The target is an AAA+ ATPase domain-containing protein from the Cyanobacteriota/Melainabacteria group.

Target sequence: MKNIFLTGKPGCGKTSLIKEIIFRLKDTKAEGFFTSEIREKGERKGFKITSLSGKEAVMAHVDFESPFKVSKYKVSVENLEKIGLGSLNKAIQEADLIVIDEIGKMELFSERIKQAILDALESPKRVLGTITQSDIKFANEIKRRKDTLILEVTRENREELVNRIVKLIYG

The starting design is a 64-residue minibinder: MTEEEIVRRVRRAIAYLEGSRDPMSDEEFDELFEIMRDFLERSPDSALYIELMRAFKRYVRRNR

Folding the sequences together gives this model.
């Protein structure tokens, strides 16, 4: 399988699992992006996007003004594209492993991000990422690709998945 | 262990990786992986993770 995507409940450790895998892949150059929560005094206020080259921006925030929203979080498509497109384009050109965390509701507001994701999936490069459990047509089409493996992360299978995915990528 | 202590351990690991010219022993390697795993369990800062990951990858390239 060329493309591997993790699913699972929020907070099940999908992002941490990908970070551990990348770390264990000693000789593999990884590029792409992570997303993470922004918390202020213990309360989640938004999300940031961080490229593996270290560039980051606030992707979504309760205080933003935008017509693009998921729950109370307003999405900056501009910031999403600045970091997300830059990192995916670099990954397609230069990396051994393309990292996409996450193919989700916020990321899919951008048609340019959708196209960059498809370009990564069609490339000869391996893709490792996370994908929403939500019933979204674009995400569902990715899950049905014959070159794509979907793995659900649970607390019980984390170590097994790390070992399995490292073996699949090296193997 | 506090989040501050975990961050200090990660930063010491980064400094070691950036300064080291010698291959790590198996024990040192095991210790590095434990530091990384402990950091990831505490909802890690992506920026600091990237610093650690890049330092480790550069170290590996130098010591092939």
């Amino acid at each position: 399988m060329k493309n591997i995507f993790l699913t699972g409940k929020p907070g099940c450790g999908k992002t941490s699992l990908i970070k551990e895998i990348i770390f264990r892949l000693k000789d593999t150059k990884a590029e792409g992006f992570f997303t993470s929560e922004i918390r202020e005094k213990g309360e989640r206020k938004g999300f940031k996007i961080t490229s593996l080259s270290g560039k980051e921006a606030v992707m979504a925030h309760v205080d933003f003004e935008s017509p693009f929203k998921v729950s109370k979080y307003k999405v900056s498509v501009e910031n999403l594209e600045k970091i997300g497109l830059g990192s995916l384009n670099k990954a397609i050109q230069e990396a051994d492993l393309i990292v996409i965390d996450e193919i989700g509701k916020m990321e899919l507001f951008s048609e340019r991000i959708k196209q960059a994701i498809l370009d990564a999936l069609e490339s000869p490069k391996r893709v490792l990422g996370t994908i929403t459990q939500s019933d979204i047509k674009f995400a569902n089409e990715i899950k049905r690709r014959k070159d794509t493996l979907i793995l659900e992360v649970t607390r019980e299978n984390r170590e097994e998945l790390v070992n399995r995915i490292v073996k699949l990528i090296y193997g | 262990m506090t989040e501050e202590e975990i961050v200090r351990r990660v930063r010491r690991a980064i400094a070691y990786l950036e300064g080291s010219r010698d291959p790590m022993s198996d024990e040192e390697f095991d210790e590095l992986f434990e530091i990384m795993r402990d950091f990831l369990e505490r909802s890690p800062d992506s920026a600091l993770y990237i610093e650690l990951m890049r330092a480790f990858k550069r170290y590996v390239r130098r010591n092939r």

The site centers on a target helix bearing Ser16, Lys19, Glu20, Ile22, Phe23 and Arg24. It extends into the following loop, Leu25 to Thr28, and onto nearby strand and loop residues, including Phe34, Thr50 and Leu52. The binder meets it mainly with its second and third helices.

All structures and outcomes here are computed rather than measured, with each effect judged by comparing predicted interfaces. Every mutant is made from, and compared with, the best design so far, called the incumbent.

## Mutant 1: F56W

F56W is strongly disfavored by the calculation. The binder's Phe56, on helix 3, packs against the target's Phe23 and Lys26, whereas the tryptophan version cannot be placed reliably on the target. The larger ring may not fit between these neighbors.

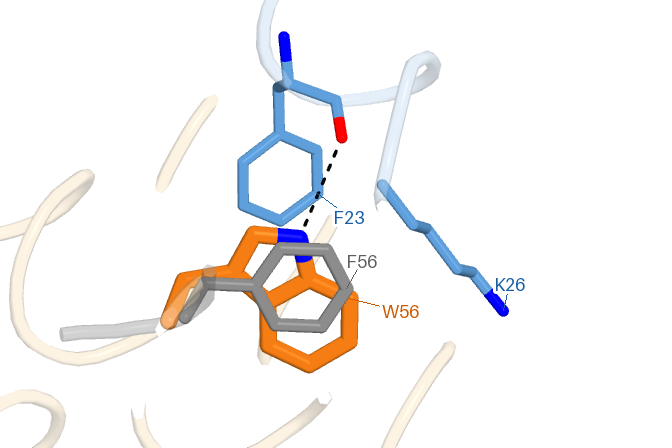
F56W beside target Phe23 and Lys26, with the old side chain gray, the new one orange and target residues blue. Dashes in these pictures mark polar contacts in a single prediction; the text counts only contacts that most of the models share.

## Mutant 2: M36K

With M36K, the modelled interface deteriorates sharply. Met36, on binder helix 2, lies against target Glu20 and Phe23, and with lysine no dependable binding arrangement emerges. Although lysine could in principle pair with Glu20, its charge probably suits this packing role poorly.

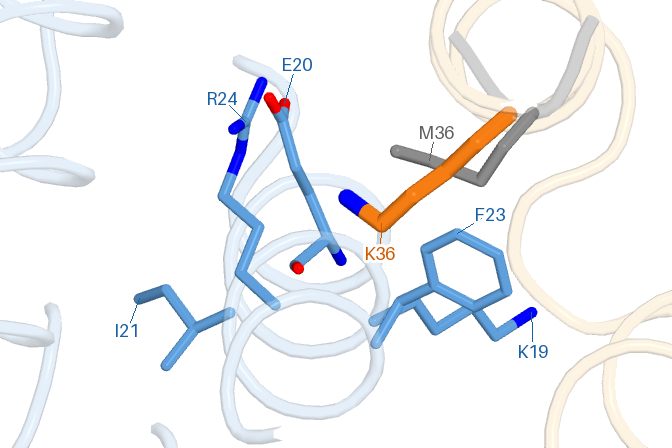
M36K overlaid on the earlier pose, near target Lys19, Glu20, Phe23 and Arg24.

## Mutant 3: R54H

R54H is computed to be favorable and becomes the incumbent. Arg54, on binder helix 3, only grazes target Leu52 and Ser53. Histidine hydrogen-bonds to that leucine's backbone and packs on the serine, while binder Ile50 gains contact with target Gly54. The compact polar ring seems to sit better against this edge of the site.

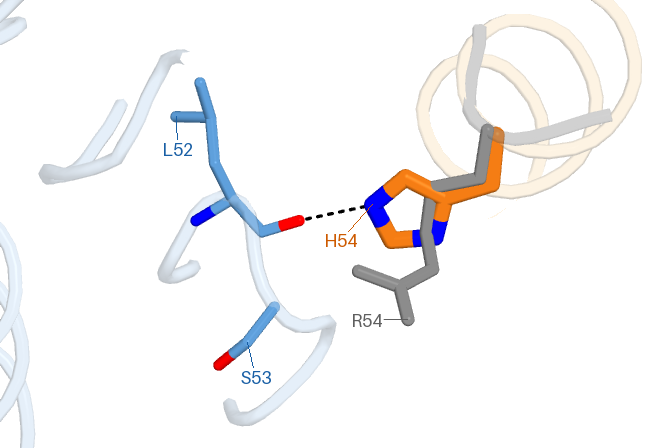
R54H with target Leu52 and Ser53.

## Mutant 4: M36L

The calculation strongly disfavors M36L. The binder's methionine packs on target Glu20 and Phe23, but leucine leaves the pose uncertain. Since leucine is also hydrophobic, the position appears to need more than oiliness, perhaps methionine's unbranched, flexible reach.

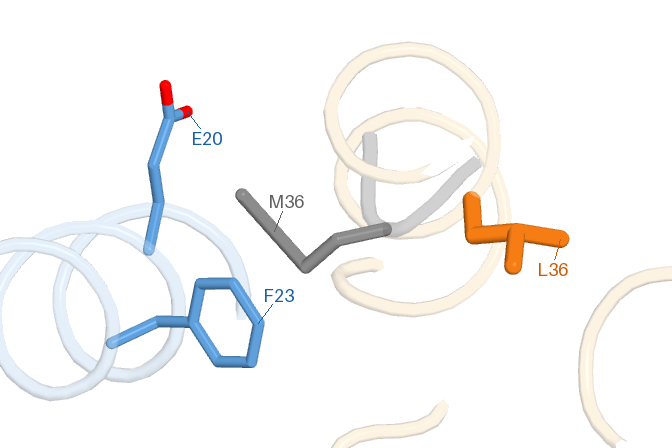
M36L superposed on the earlier pose, with target Glu20 and Phe23.

## Mutant 5: A47L

A47L is computed to be very unfavorable. Ala47, early in binder helix 3, makes only glancing contact with target Glu56, yet leucine yields no trustworthy complex. A lightly touching position may still lack room for a larger side chain.

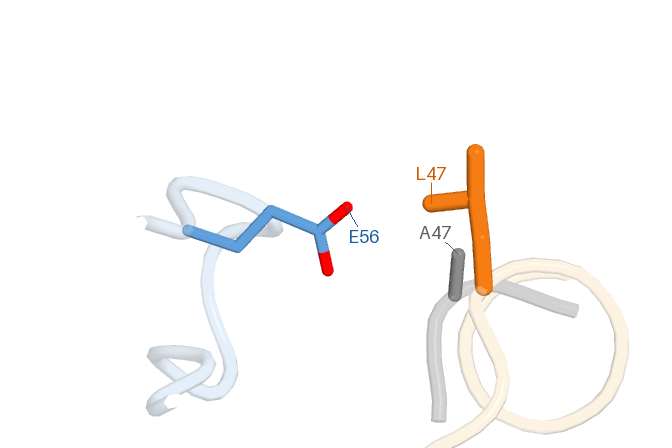
A47L placed on the earlier pose, near target Glu56.

## Mutant 6: D26P

The modelled interface improves with D26P, which joins R54H in the incumbent. Neither aspartate nor proline at this binder position touches the target consistently, so contacts do not explain the gain. Proline is often comfortable at the start of a helix and might steady helix 2.

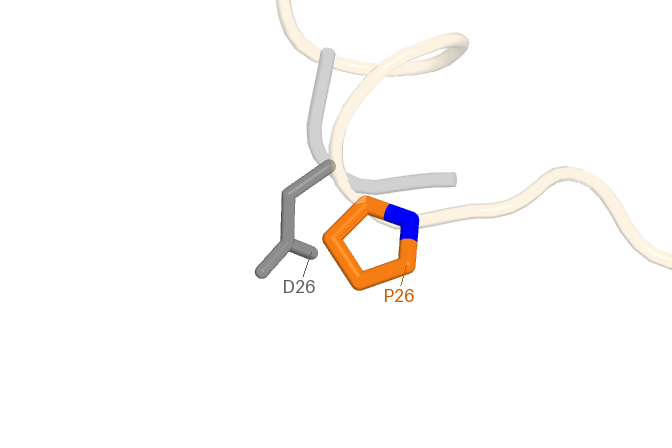
D26P, with no target residue near enough to draw.

## Mutant 7: L32Q

L32Q is heavily disfavored by the calculation. Leu32, on binder helix 2, packs on target Phe23, and the glutamine variant has no convincing placement. A polar amide is likely a poor substitute for leucine against an aromatic ring.

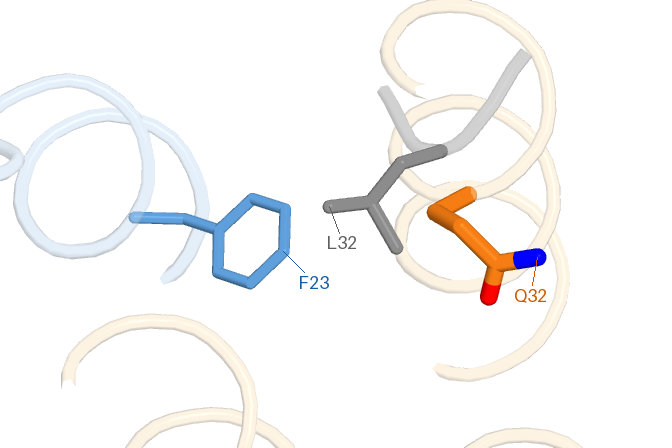
L32Q beside target Phe23.

## Mutant 8: S46E

S46E is computed to be unfavorable. Ser46, near the start of binder helix 3, hydrogen-bonds to target Lys19 and packs on Thr50. Glutamate forms a salt bridge with Lys19 and packs on Ser36 instead of Thr50. The charge pair apparently does not make up for losing serine's compact fit.

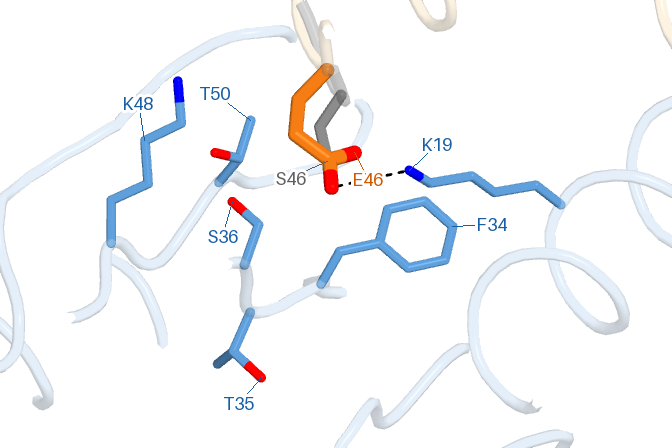
S46E among target Lys19, Phe34, Ser36 and Thr50.

## Mutant 9: F56W

When F56W is made in the incumbent carrying R54H and D26P, the modelled interface deteriorates greatly. The binder's tryptophan keeps phenylalanine's contact with target Phe23 but loses the one with Lys26. Binder Arg37 also stops packing on target Glu20, suggesting that the extra bulk disturbs the fit beyond its own neighborhood.

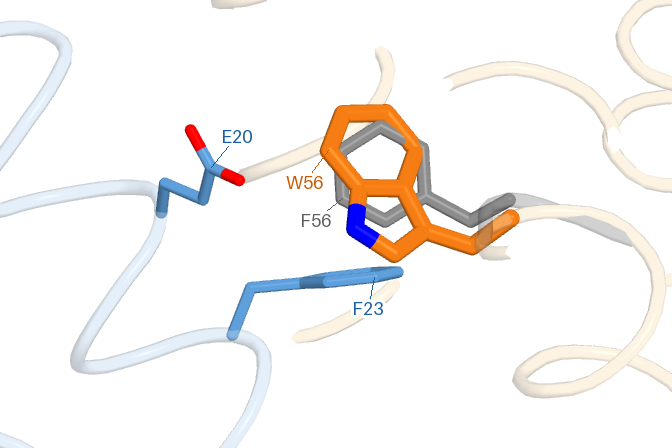
F56W with the old binder superposed on the new pose, near target Glu20 and Phe23.

## Mutant 10: Y49L

The calculation finds Y49L highly unfavorable. Tyr49, on binder helix 3, packs on target Lys19 and Phe34 and hydrogen-bonds to the Lys19 backbone. With leucine, the complex is no longer confidently predicted. Leucine has neither the flat ring nor the hydroxyl, and either could matter.

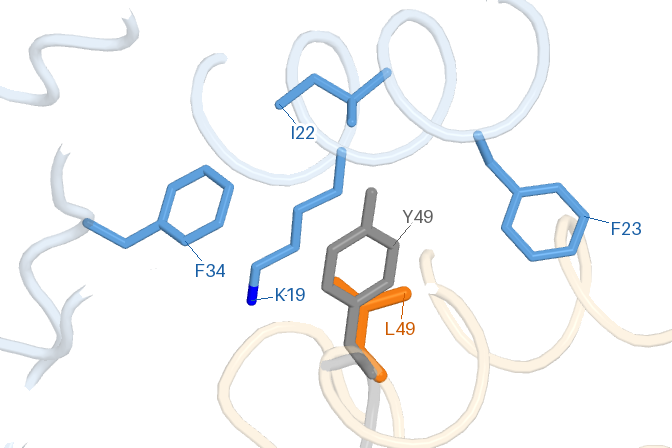
Y49L overlaid on the earlier pose, with target Lys19, Ile22, Phe23 and Phe34.

## Mutant 11: K57F

K57F is strongly disfavored by the calculation. Lys57, on binder helix 3, hydrogen-bonds to the backbone of target Ile22, Leu25 and Thr28 and packs on Lys26. Phenylalanine gives no reliable pose. Backbone carbonyls at the end of a helix welcome hydrogen-bond donors, and this side chain offers none.

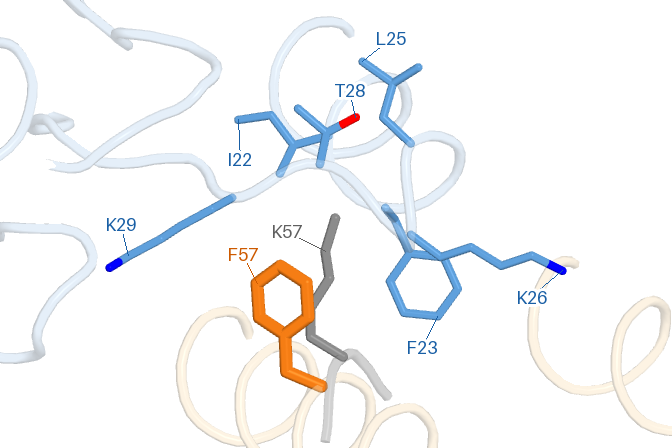
K57F near target Ile22, Leu25, Lys26 and Thr28.

## Mutant 12: L32H

Under L32H, the modelled interface deteriorates markedly. Where the binder's leucine rests on target Phe23, histidine leaves the docking in doubt. Together with the glutamine result, this suggests that the position needs a nonpolar side chain.

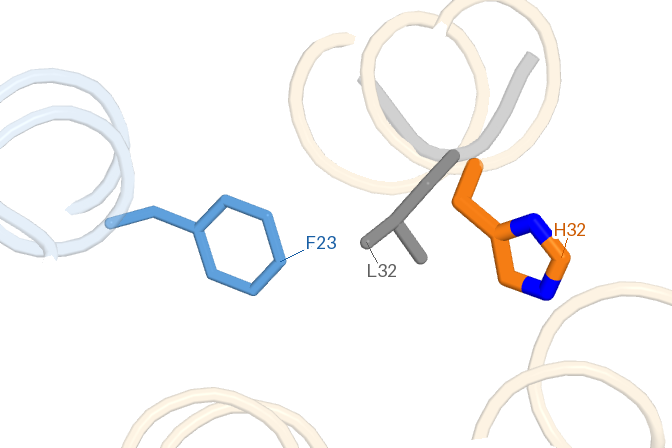
L32H placed on the earlier pose, beside target Phe23.

## Mutant 13: Y49S

Y49S is computed to be very unfavorable. The binder's tyrosine spans target Lys19 and Phe34, but the serine variant finds no well-defined position on the target. Serine's hydroxyl probably cannot reach the Lys19 backbone. The two substitutions here suggest that tyrosine's ring and polar tip work together.

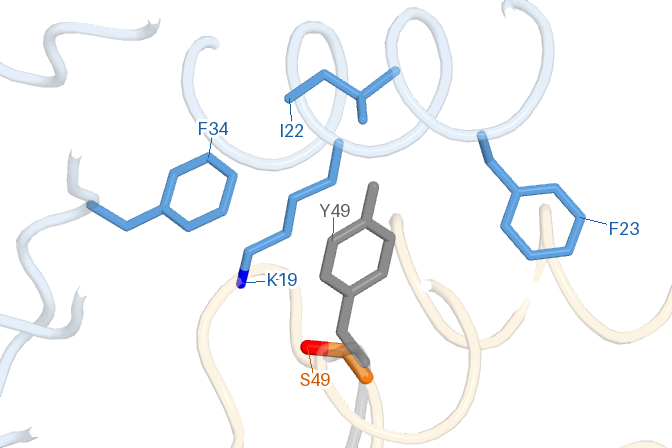
Y49S superposed on the earlier pose, with target Lys19, Ile22, Phe23 and Phe34.

## Mutant 14: V60N

The calculation favors V60N, and the incumbent takes it on. Both valine and asparagine, late in binder helix 3, pack on target Lys26, so the contacts offer no clear explanation. A polar amide may simply be better suited to the charged surroundings of Lys26 and Asp27.

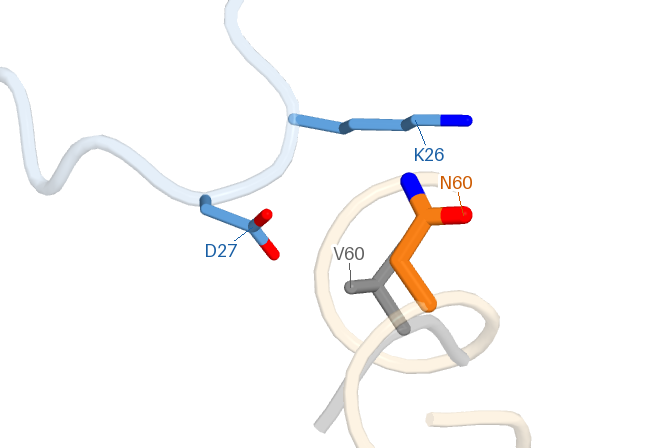
V60N with target Lys26 and Asp27.

## Mutant 15: A47K

A47K makes the modelled interface deteriorate severely. The binder's alanine just brushes target Glu56, and lysine, despite its complementary charge, produces no credible pose. With leucine also disfavored, size looks like the shared problem.

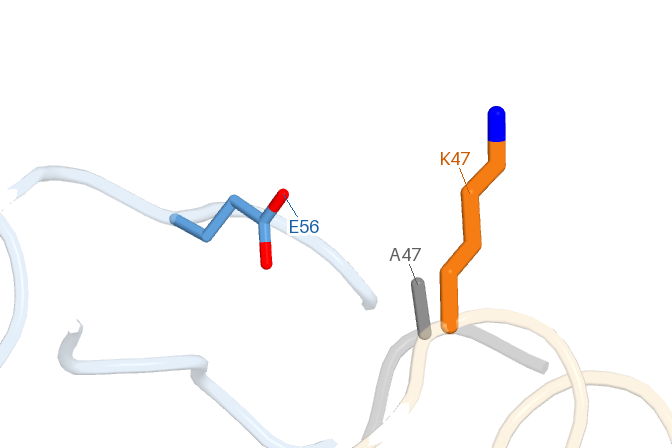
A47K overlaid on the earlier pose, near target Glu56.

## Mutant 16: K57V

K57V is computed to be strongly unfavorable. In the current incumbent, binder Lys57 hydrogen-bonds to the backbone of target Thr28 alone. Valine leaves the binder's placement unresolved, plausibly because, like phenylalanine, its side chain cannot donate a hydrogen bond.

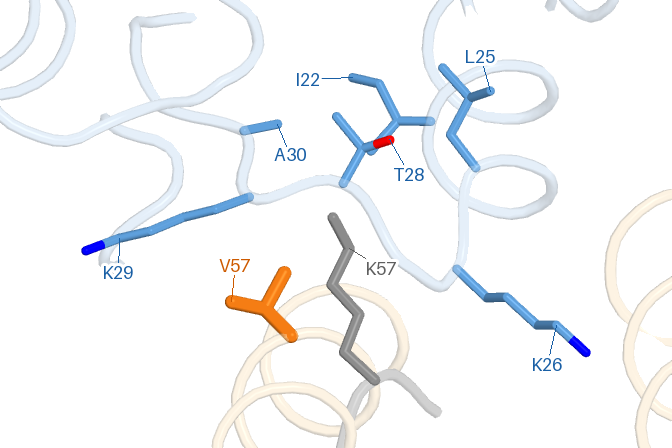
K57V near target Ile22, Leu25, Lys26 and Thr28.

## Mutant 17: K57H

K57H is favored by the calculation and is carried forward. Histidine trades lysine's bond to target Thr28 for bonds to the backbone of Ile22 and Phe23, and it packs on Lys26. Binder Tyr49 gains packing and a backbone hydrogen bond with target Phe23, and binder Pro44 now meets target Glu37. Unlike phenylalanine and valine, histidine remains a donor, and its shorter reach may let the binder settle closer.

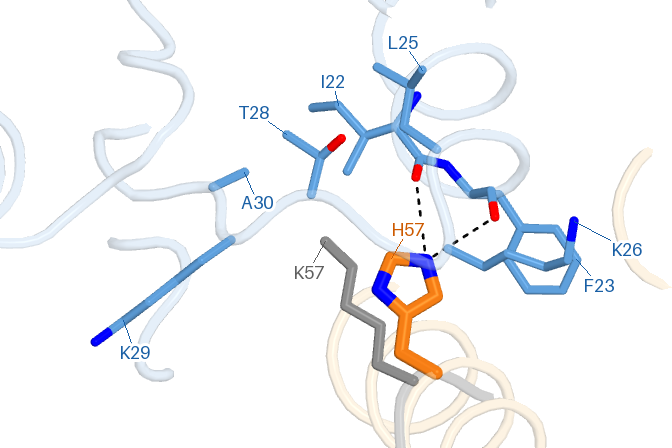
K57H with target Ile22, Phe23, Lys26 and Thr28.

## Mutant 18: L40E

With L40E, the modelled interface deteriorates substantially. Leu40, on binder helix 2, packs on target Ser16, Lys19 and Glu20. Glutamate keeps the Ser16 contact and forms a salt bridge with Lys19, but the Glu20 contact is lost and the binder adopts a different pose. Lost nonpolar packing and repulsion from Glu20 may both contribute.

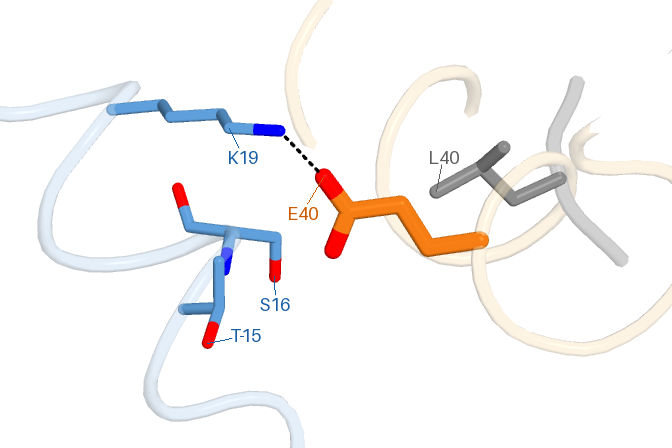
L40E with the old binder superposed on the new pose, near target Thr15, Ser16 and Lys19.

## The final design

The best design overall is mutant 17, which carries D26P, R54H, K57H and V60N: MTEEEIVRRVRRAIAYLEGSRDPMSPEEFDELFEIMRDFLERSPDSALYIELMHAFHRYNRRNR

Its interface is predicted with confidence and is computed to be far more favorable than the starting one. In this complex, binder Asn60 also hydrogen-bonds to target Asp27.

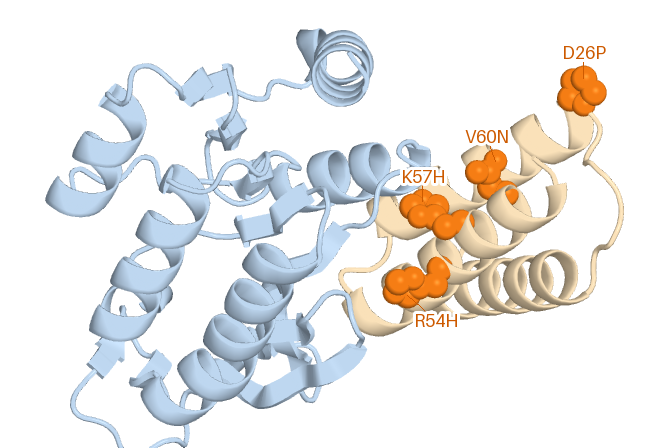
The final complex, with the target pale blue, the binder pale orange and side chains that differ from the start as orange spheres.

## What this target wants

The predictions favor a closely fitted, largely nonpolar surface around target Phe23, made by binder Leu32, Phe33, Met36, Tyr49, Leu52, Met53 and Phe56. Where tested, these positions are selective: leucine is preferred to polar residues at 32, methionine to leucine or lysine at 36, tyrosine to smaller residues at 49, and phenylalanine to tryptophan at 56. Beside this core, the binder does best with leucine at 40 and with small side chains at 46 and 47.

Toward the edges, the predictions favor hydrogen bonds to the target's backbone, supplied by binder His54 and His57, along with a polar Asn60 and, away from the interface, Pro26. Binder Arg37 and Arg64 form salt bridges with target Glu20 and Asp27, although neither is tested by an edit. The calculations argue against removing the donor at binder position 57, adding bulk at 47 or 56, and placing glutamate at 40 or 46, where a new salt bridge to target Lys19 comes with a poorer modelled interface.